The target, a DUF695 domain-containing protein from Burkholderiales: MSYDLAVFDPKAELRDRARFEEWYDMRTEWEDDLDYNNPSNATPALQAWFHEMRQVFAPMNGPHSSDDVGMNDDELLADYSIANDLIYVTFSWGNAEAAYLKTKELAEGRGVGFLDASGDEGAAWFPGQGASLVVVHVAPQSDE

The starting design, a minibinder of 64 residues: RRKSKGYLKIKAKQFLKDRKLEEFEEEIEKAIEAYDNKDDEKIEEIKERFKNNKKLYKFLEIIF

Structure prediction before any mutation:
Amino acid sequence: MSYDLAVFDPKAELRDRARFEEWYDMRTEWEDDLDYNNPSNATPALQAWFHEMRQVFAPMNGPHSSDDVGMNDDELLADYSIANDLIYVTFSWGNAEAAYLKTKELAEGRGVGFLDASGDEGAAWFPGQGASLVVVHVAPQSDE
Amino acid sequence: RRKSKGYLKIKAKQFLKDRKLEEFEEEIEKAIEAYDNKDDEKIEEIKERFKNNKKLYKFLEIIF
Repeated sequence: MSYDLAVFDPKAELRDRARFEEWYDMRTEWEDDLDYNNPSNATPALQAWFHEMRQVFAPMNGPHSSDDVGMNDDELLADYSIANDLIYVTFSWGNAEAAYLKTKELAEGRGVGFLDASGDEGAAWFPGQGASLVVVHVAPQSDE
Repeated sequence: RRKSKGYLKIKAKQFLKDRKLEEFEEEIEKAIEAYDNKDDEKIEEIKERFKNNKKLYKFLEIIF
């Protein structure tokens, strides 16, 4: 099972949990006829995030992947799925801590939102005052 | 939201073509079906089958 994170364009309407969940559900349906590997799909800030992130976690697919991807056991790898306002990024679980820290660090530096899509809390992080991300909302409490 | 079968087929087709691994398309389709059915045991079985093919193993580990 992959470890999944996301970075996103932190639009004001997404600061409301219900609006965020509606948008996230729609965006993560990924239609068959889109080239999800193309970083040009994204906003300038998300493109900048991608180009920094790919220097640490090399892409498995798309125009910035290499022919010998996966052949070096020490290489950190990710798969990037890129829409205009969201980059959904997946990792092996062996890299989860490094992936979380780097994804979030670079999101802070580029002023984009951050979500741990594999986490139970569902906390959505948005740019706050200064460079730091802050939690704006979490997933509703489960009925379990 | 889980990744759809259509999305996974597009990702897999591009990866297999770019790495000249199209002979494994049928096996990757089995992994996509297992993912869609939430059959984690089958996914792990497929991953183990390809443990000695580094590119496929990494793709399966990261995508599924």

The site combined target strands, carrying D79, Y80, S81, Y88, T90 and F91, with loops rich in acidic residues. Binder helix 1 ran past the target's W30, N37, D79 and N61, while helix 4 lay against M60, L77 and the loop from D67 to D73. All structures and binding changes described here were computed, and none was measured.

The first step changed E to D at position 27, in helix 2. With this mutation in place, the binder was predicted to match the starting design, which remained the running best. Neither side chain had a steady contact with the target, and shortening an acid outside the interface apparently mattered little.

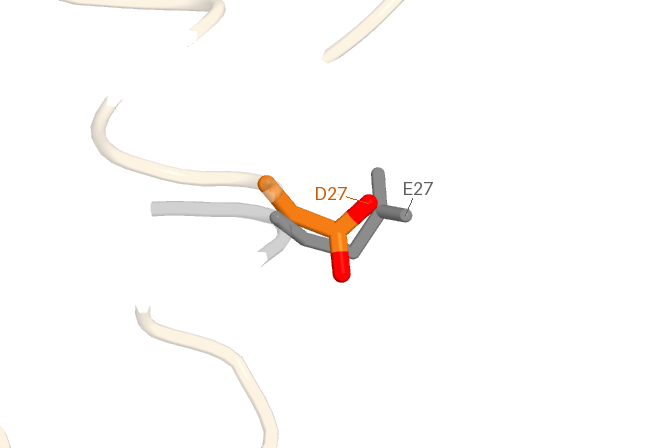
E to D at position 27, with no target residue near enough to draw; close-ups show old side chains in gray, new ones in orange and target residues in blue. Dashes in these pictures mark polar contacts in a single prediction; only those that persist from model to model count as bonds in the text.

The next step combined K to Q at position 11 with D to S at position 40. The variant was predicted to reduce affinity and was dropped. Binder K11 had formed a salt bridge with the target's D79 and hydrogen bonds to N37 and the Y80 backbone. Neutral Q11 bonded to N37 and D79 but lacked the ion pair and the backbone bond. Position 40 made no steady contact, so the lost charge at 11 was the likelier cause.

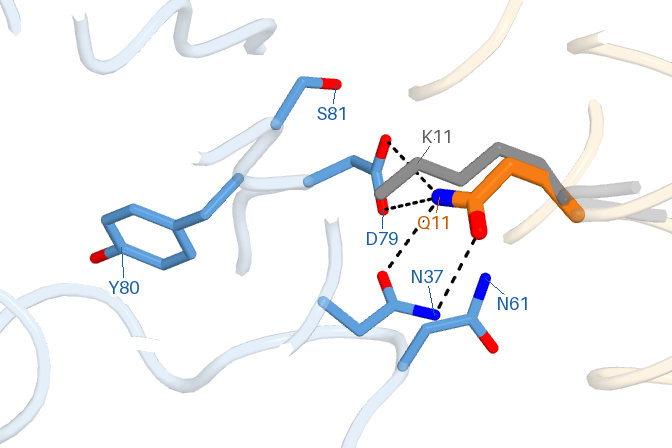
K to Q at position 11, with target N37, N61, D79, Y80 and S81.

The binder carrying Q to E at position 14, in helix 1, showed a predicted gain in affinity and became the running best. Both side chains hydrogen-bonded to the target's N37, and a carboxylate may have been the stronger acceptor for that amide. The change also reached further: binder K3 gained contacts with target D79, Y88 and T90, while binder K11 lost its bonds to N37 and Y80.

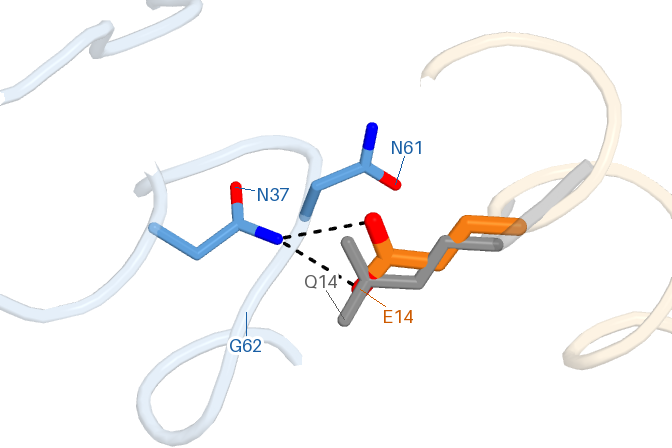
Q to E at position 14, with target N37, N61 and G62.

Two mutations in helix 4 followed, K to F at position 58 and F to I at position 59. This variant was expected to bind far less tightly than the running best and was discarded. Binder F58 still lay against target G70 and L77 but no longer reached M60, while I59 kept its contact with M60. Removing a positive charge near an acidic loop and removing a ring from M60 were both plausible costs.

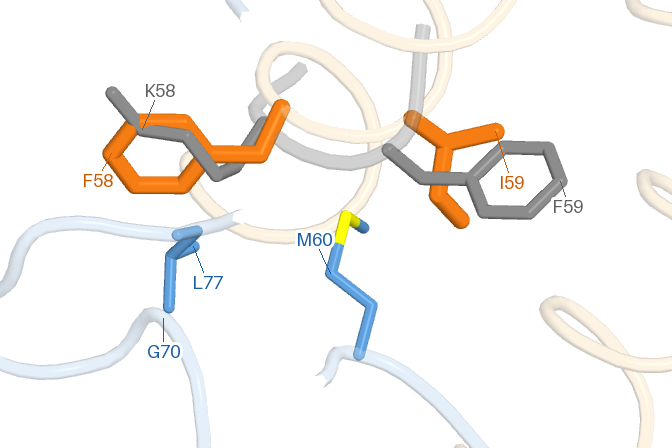
K to F at position 58 and F to I at position 59, with target M60, G70 and L77.

With R to K at position 2, K to E at position 17 and E to L at position 61, the binder fell far below the running best in the prediction. It could not be placed reliably on the target and was set aside. Binder R2 had made a salt bridge with target D25 and touched Y24, T28, W30 and Y88, E61 had rested on S92, and K17 had no steady partner. The loss could not be assigned to one mutation.

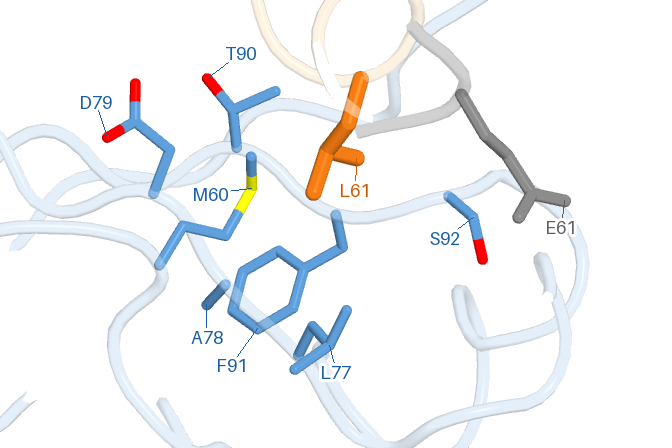
E to L at position 61, with target M60, L77, A78, D79 and T90 to S92.

Taken alone, F to L at position 59 was predicted to reduce affinity sharply and was rejected. Leucine still touched the target's M60, although binder K55 lost its bond to the D67 backbone. Methionine packs favorably against aromatic rings, and the poor results with both leucine and isoleucine suggested that a smaller aliphatic group was no substitute.

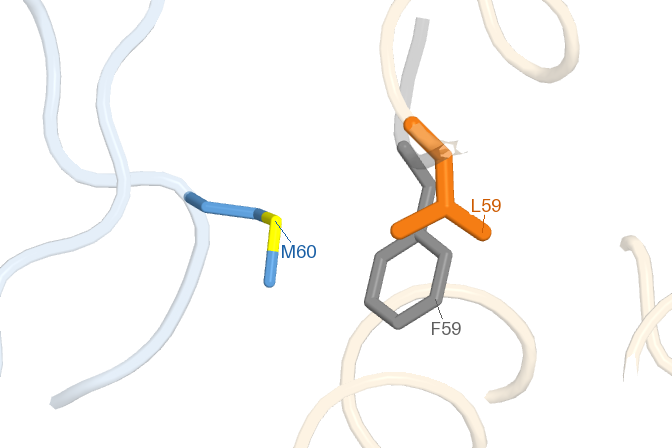
F to L at position 59, with target M60.

The binder carrying K to Y at position 55 showed a large computed loss of affinity and was not kept. Tyrosine preserved the bond to the target's D67 backbone and the packing against D68 and M71, so the local contacts did not explain the result. One possibility was that this acidic loop favored a positive charge even without a salt bridge.

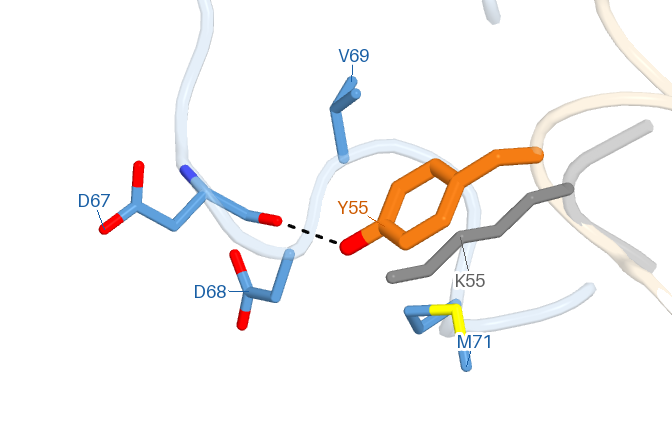
K to Y at position 55, with target D67, D68, V69 and M71.

The variant with E to R at position 14 was modelled to bind less tightly than the running best, so E14 stayed. Arginine formed a salt bridge with the target's D35 but gave up the hydrogen bond to N37. An exposed ion pair often yields little, because both charges must shed water, and the bond to N37 appeared to be worth more.

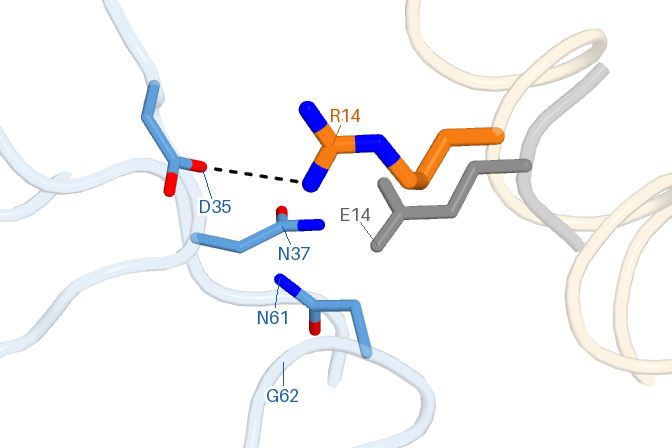
E to R at position 14, with target D35, N37, N61 and G62.

With S to T at position 4 and I to F at position 62, the binder was predicted to fare far worse than the running best, and both were dropped. No dependable complex emerged. Binder S4 had only grazed target E29 and W30, whereas I62 had nestled among M60, L77, A78, D79, F91 and S92, its backbone bonded to T90. Crowding of that pocket by a ring was the more likely explanation, though untested alone.

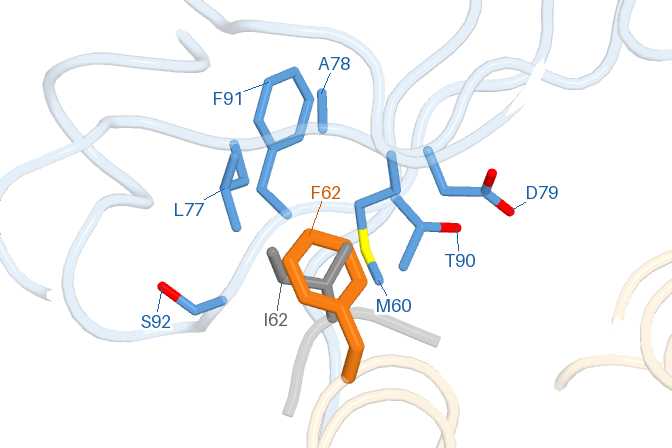
I to F at position 62, with target M60, L77, A78, D79 and T90 to S92.

In helix 1, Y to V at position 7 was an affinity-reducing mutation in the prediction and went no further. Valine still touched the target's W30 and Y36 but lost both the packing and the hydrogen bond with S81. A short, branched side chain probably could not span the surface that the ring had covered.

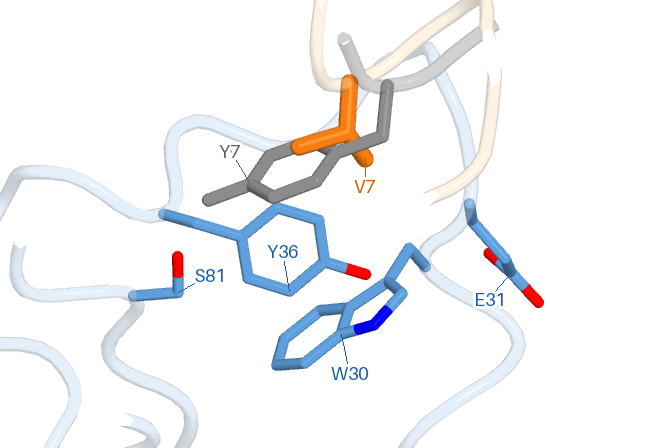
Y to V at position 7, with target W30, E31, Y36 and S81.

The binder carrying R to K at position 2, D to N at position 18 and I to M at position 62 showed a large predicted loss of affinity and was discarded. Binder K2 kept the salt bridge with target D25 but lost Y88 and the hydrogen bond to T28. At position 18, either residue merely brushed D67. Binder M62 occupied the pocket without touching D79, and binder F64 lost its backbone pairing with target S2. These small changes singled out no cause.

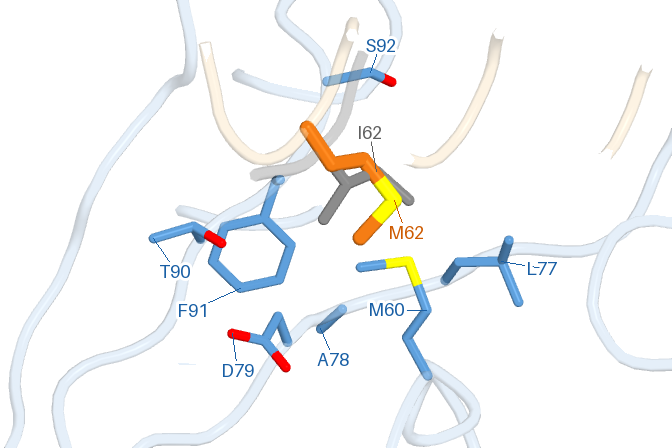
I to M at position 62, with target M60, L77, A78, D79 and T90 to S92.

Next came K to V at position 11, D to S at position 18 and K to E at position 55. The variant was expected to bind far less tightly than the running best and was rejected. Binder V11 could not form the salt bridge with target D79, E55 lost D67 and D68 and retained only M71, and S18 scarcely reached the target. Removing one positive charge and reversing another probably suited this acidic surface poorly.

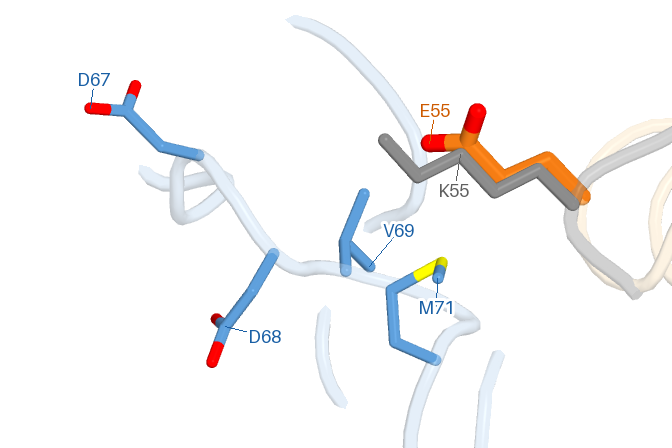
K to E at position 55, with target D67, D68, V69 and M71.

With only I to M at position 62, the binder was predicted to underperform the running best by a wide margin, and I62 stayed. Methionine kept most of the pocket contacts but lost target D79 and the backbone bond to T90. This mutation alone could therefore account for the earlier loss in the variant containing M62. The longer, more flexible chain may have seated poorly despite being hydrophobic.

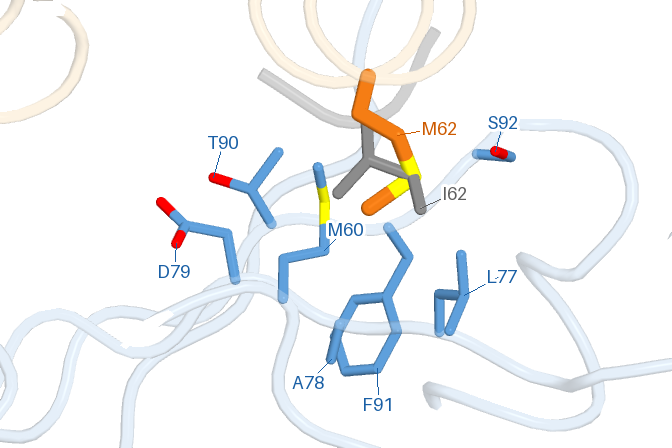
I to M at position 62, with target M60, L77, A78, D79 and T90 to S92.

The pairing of I to N at position 62 with F to L at position 64 was computed to be about affinity-neutral, leaving the running best unchanged. Binder N62 touched target M60 and F91, kept the T90 bond and added a hydrogen bond to the S92 backbone, perhaps offsetting its reduced packing. Binder L64 preserved the backbone pairing with target S2. Compact size may have mattered more at 62 than hydrophobicity, although L64 could have compensated.

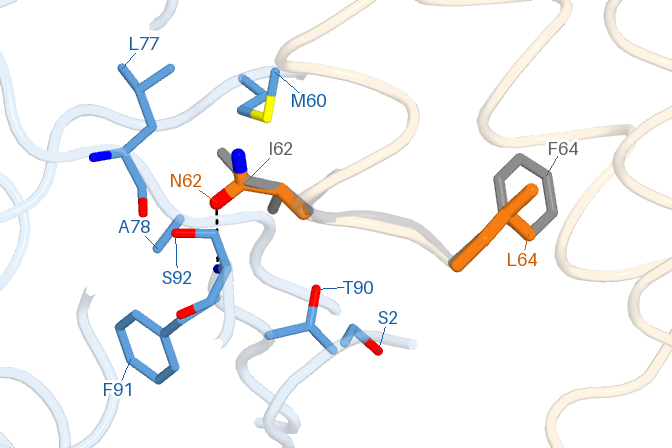
I to N at position 62 and F to L at position 64, with target S2, M60, L77, A78 and T90 to S92.

The binder carrying R to S at position 1, K to R at position 11 and I to V at position 43 showed a predicted gain in affinity, and all three were carried forward. Neither S1 nor V43 held a steady target contact. Binder R11 kept the salt bridge with target D79 and added hydrogen bonds to N37, S81 and the Y80 backbone, while its own backbone bonded to N61. A guanidinium group can serve several acceptors at once, making R11 the probable, though not isolated, source of the gain. Binder K3 meanwhile switched from target D79 to D4.

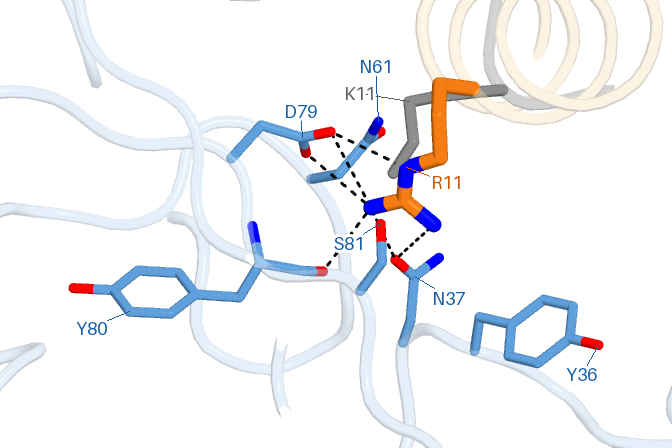
K to R at position 11, with target Y36, N37, N61, D79, Y80 and S81.

The variant with G to K at position 6 and Y to F at position 7 was predicted to bind more tightly than the running best and replaced it. Binder F7 packed against target W30, S81 and Y88 without tyrosine's hydrogen bond to S81, suggesting that the ring mattered more than the hydroxyl. Binder K6 only skimmed target E29, W30 and E31, but it may have steadied helix 1 or added attraction to those acids. The two contributions could not be separated.

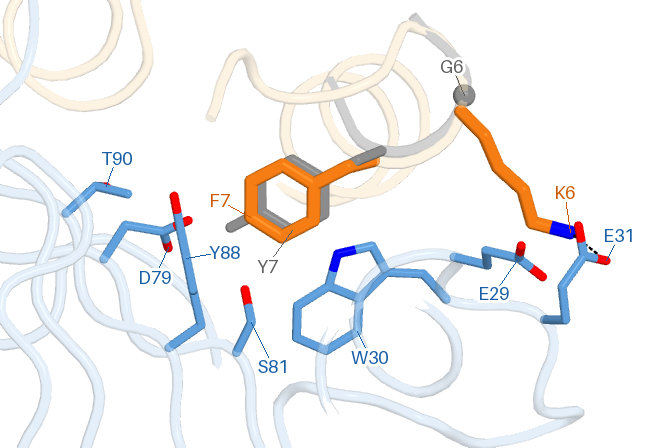
G to K at position 6 and Y to F at position 7, with target E29, W30, E31, D79, S81, Y88 and T90.

With R to M at position 2 and F to L at position 15, the binder underperformed the running best in the prediction, and neither was kept. By now position 2 had no steady target contact with either residue. Binder F15 had packed against target M60 and N61, which L15 hardly reached, and the backbone bonds from binder positions 11 and 15 to N61 disappeared. The missing ring was the likelier cause.

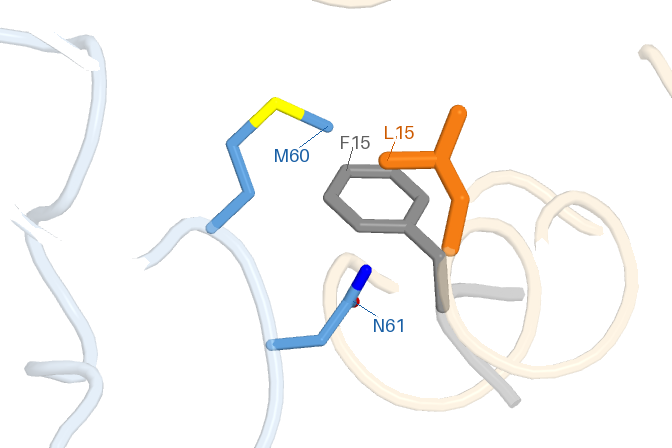
F to L at position 15, with target M60 and N61.

The E to D mutation at position 14 was predicted to be about affinity-neutral, and E14 was retained. Aspartate kept the hydrogen bond to the target's N37 and avoided glutamate's close approach to the like-charged D35, with no clear benefit. Either acid appeared able to serve N37.

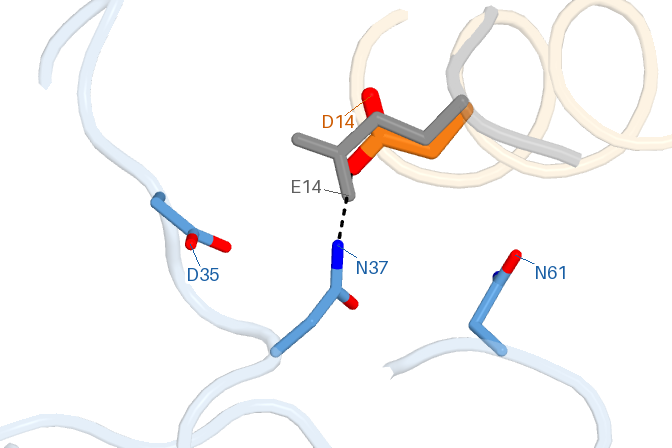
E to D at position 14, with target D35, N37 and N61.

The best design overall carried S1, K6, F7, R11, E14 and V43. Its interface was modelled with confidence, and its predicted binding was far better than that of the starting design.

Its sequence: SRKSKKFLKIRAKEFLKDRKLEEFEEEIEKAIEAYDNKDDEKVEEIKERFKNNKKLYKFLEIIF

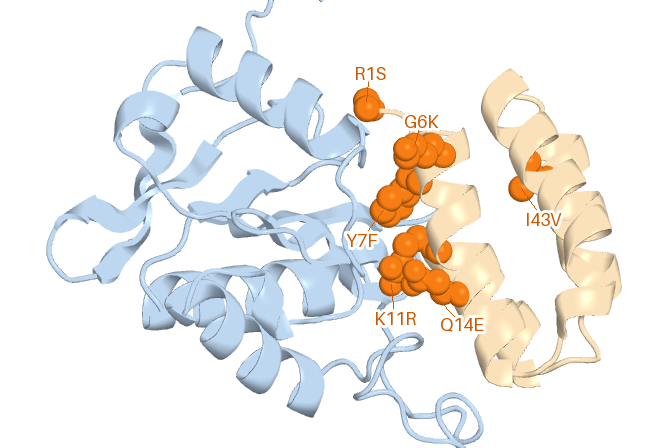
The final complex, with the target in pale blue, the binder in pale orange and side chains that differ from the start as orange spheres.

For this target, the predictions favored a binder anchored by helices 1 and 4. In helix 1 they favored a ring at position 7 against target W30 and Y88, arginine at 11 to engage D79 and its polar neighbors, an acid at 14 for N37, and phenylalanine at 15 against M60 and N61. In helix 4 they favored phenylalanine at 59 on target M60, lysines at 55 and probably 58 beside the acidic loop, and a compact residue such as isoleucine at 62, with its backbone bonded to T90. The changes to avoid, some judged only in combination, were aliphatic replacements for the rings, loss of positive charge at 11, 55 or 58, arginine at 14, and longer or bulkier side chains at 62.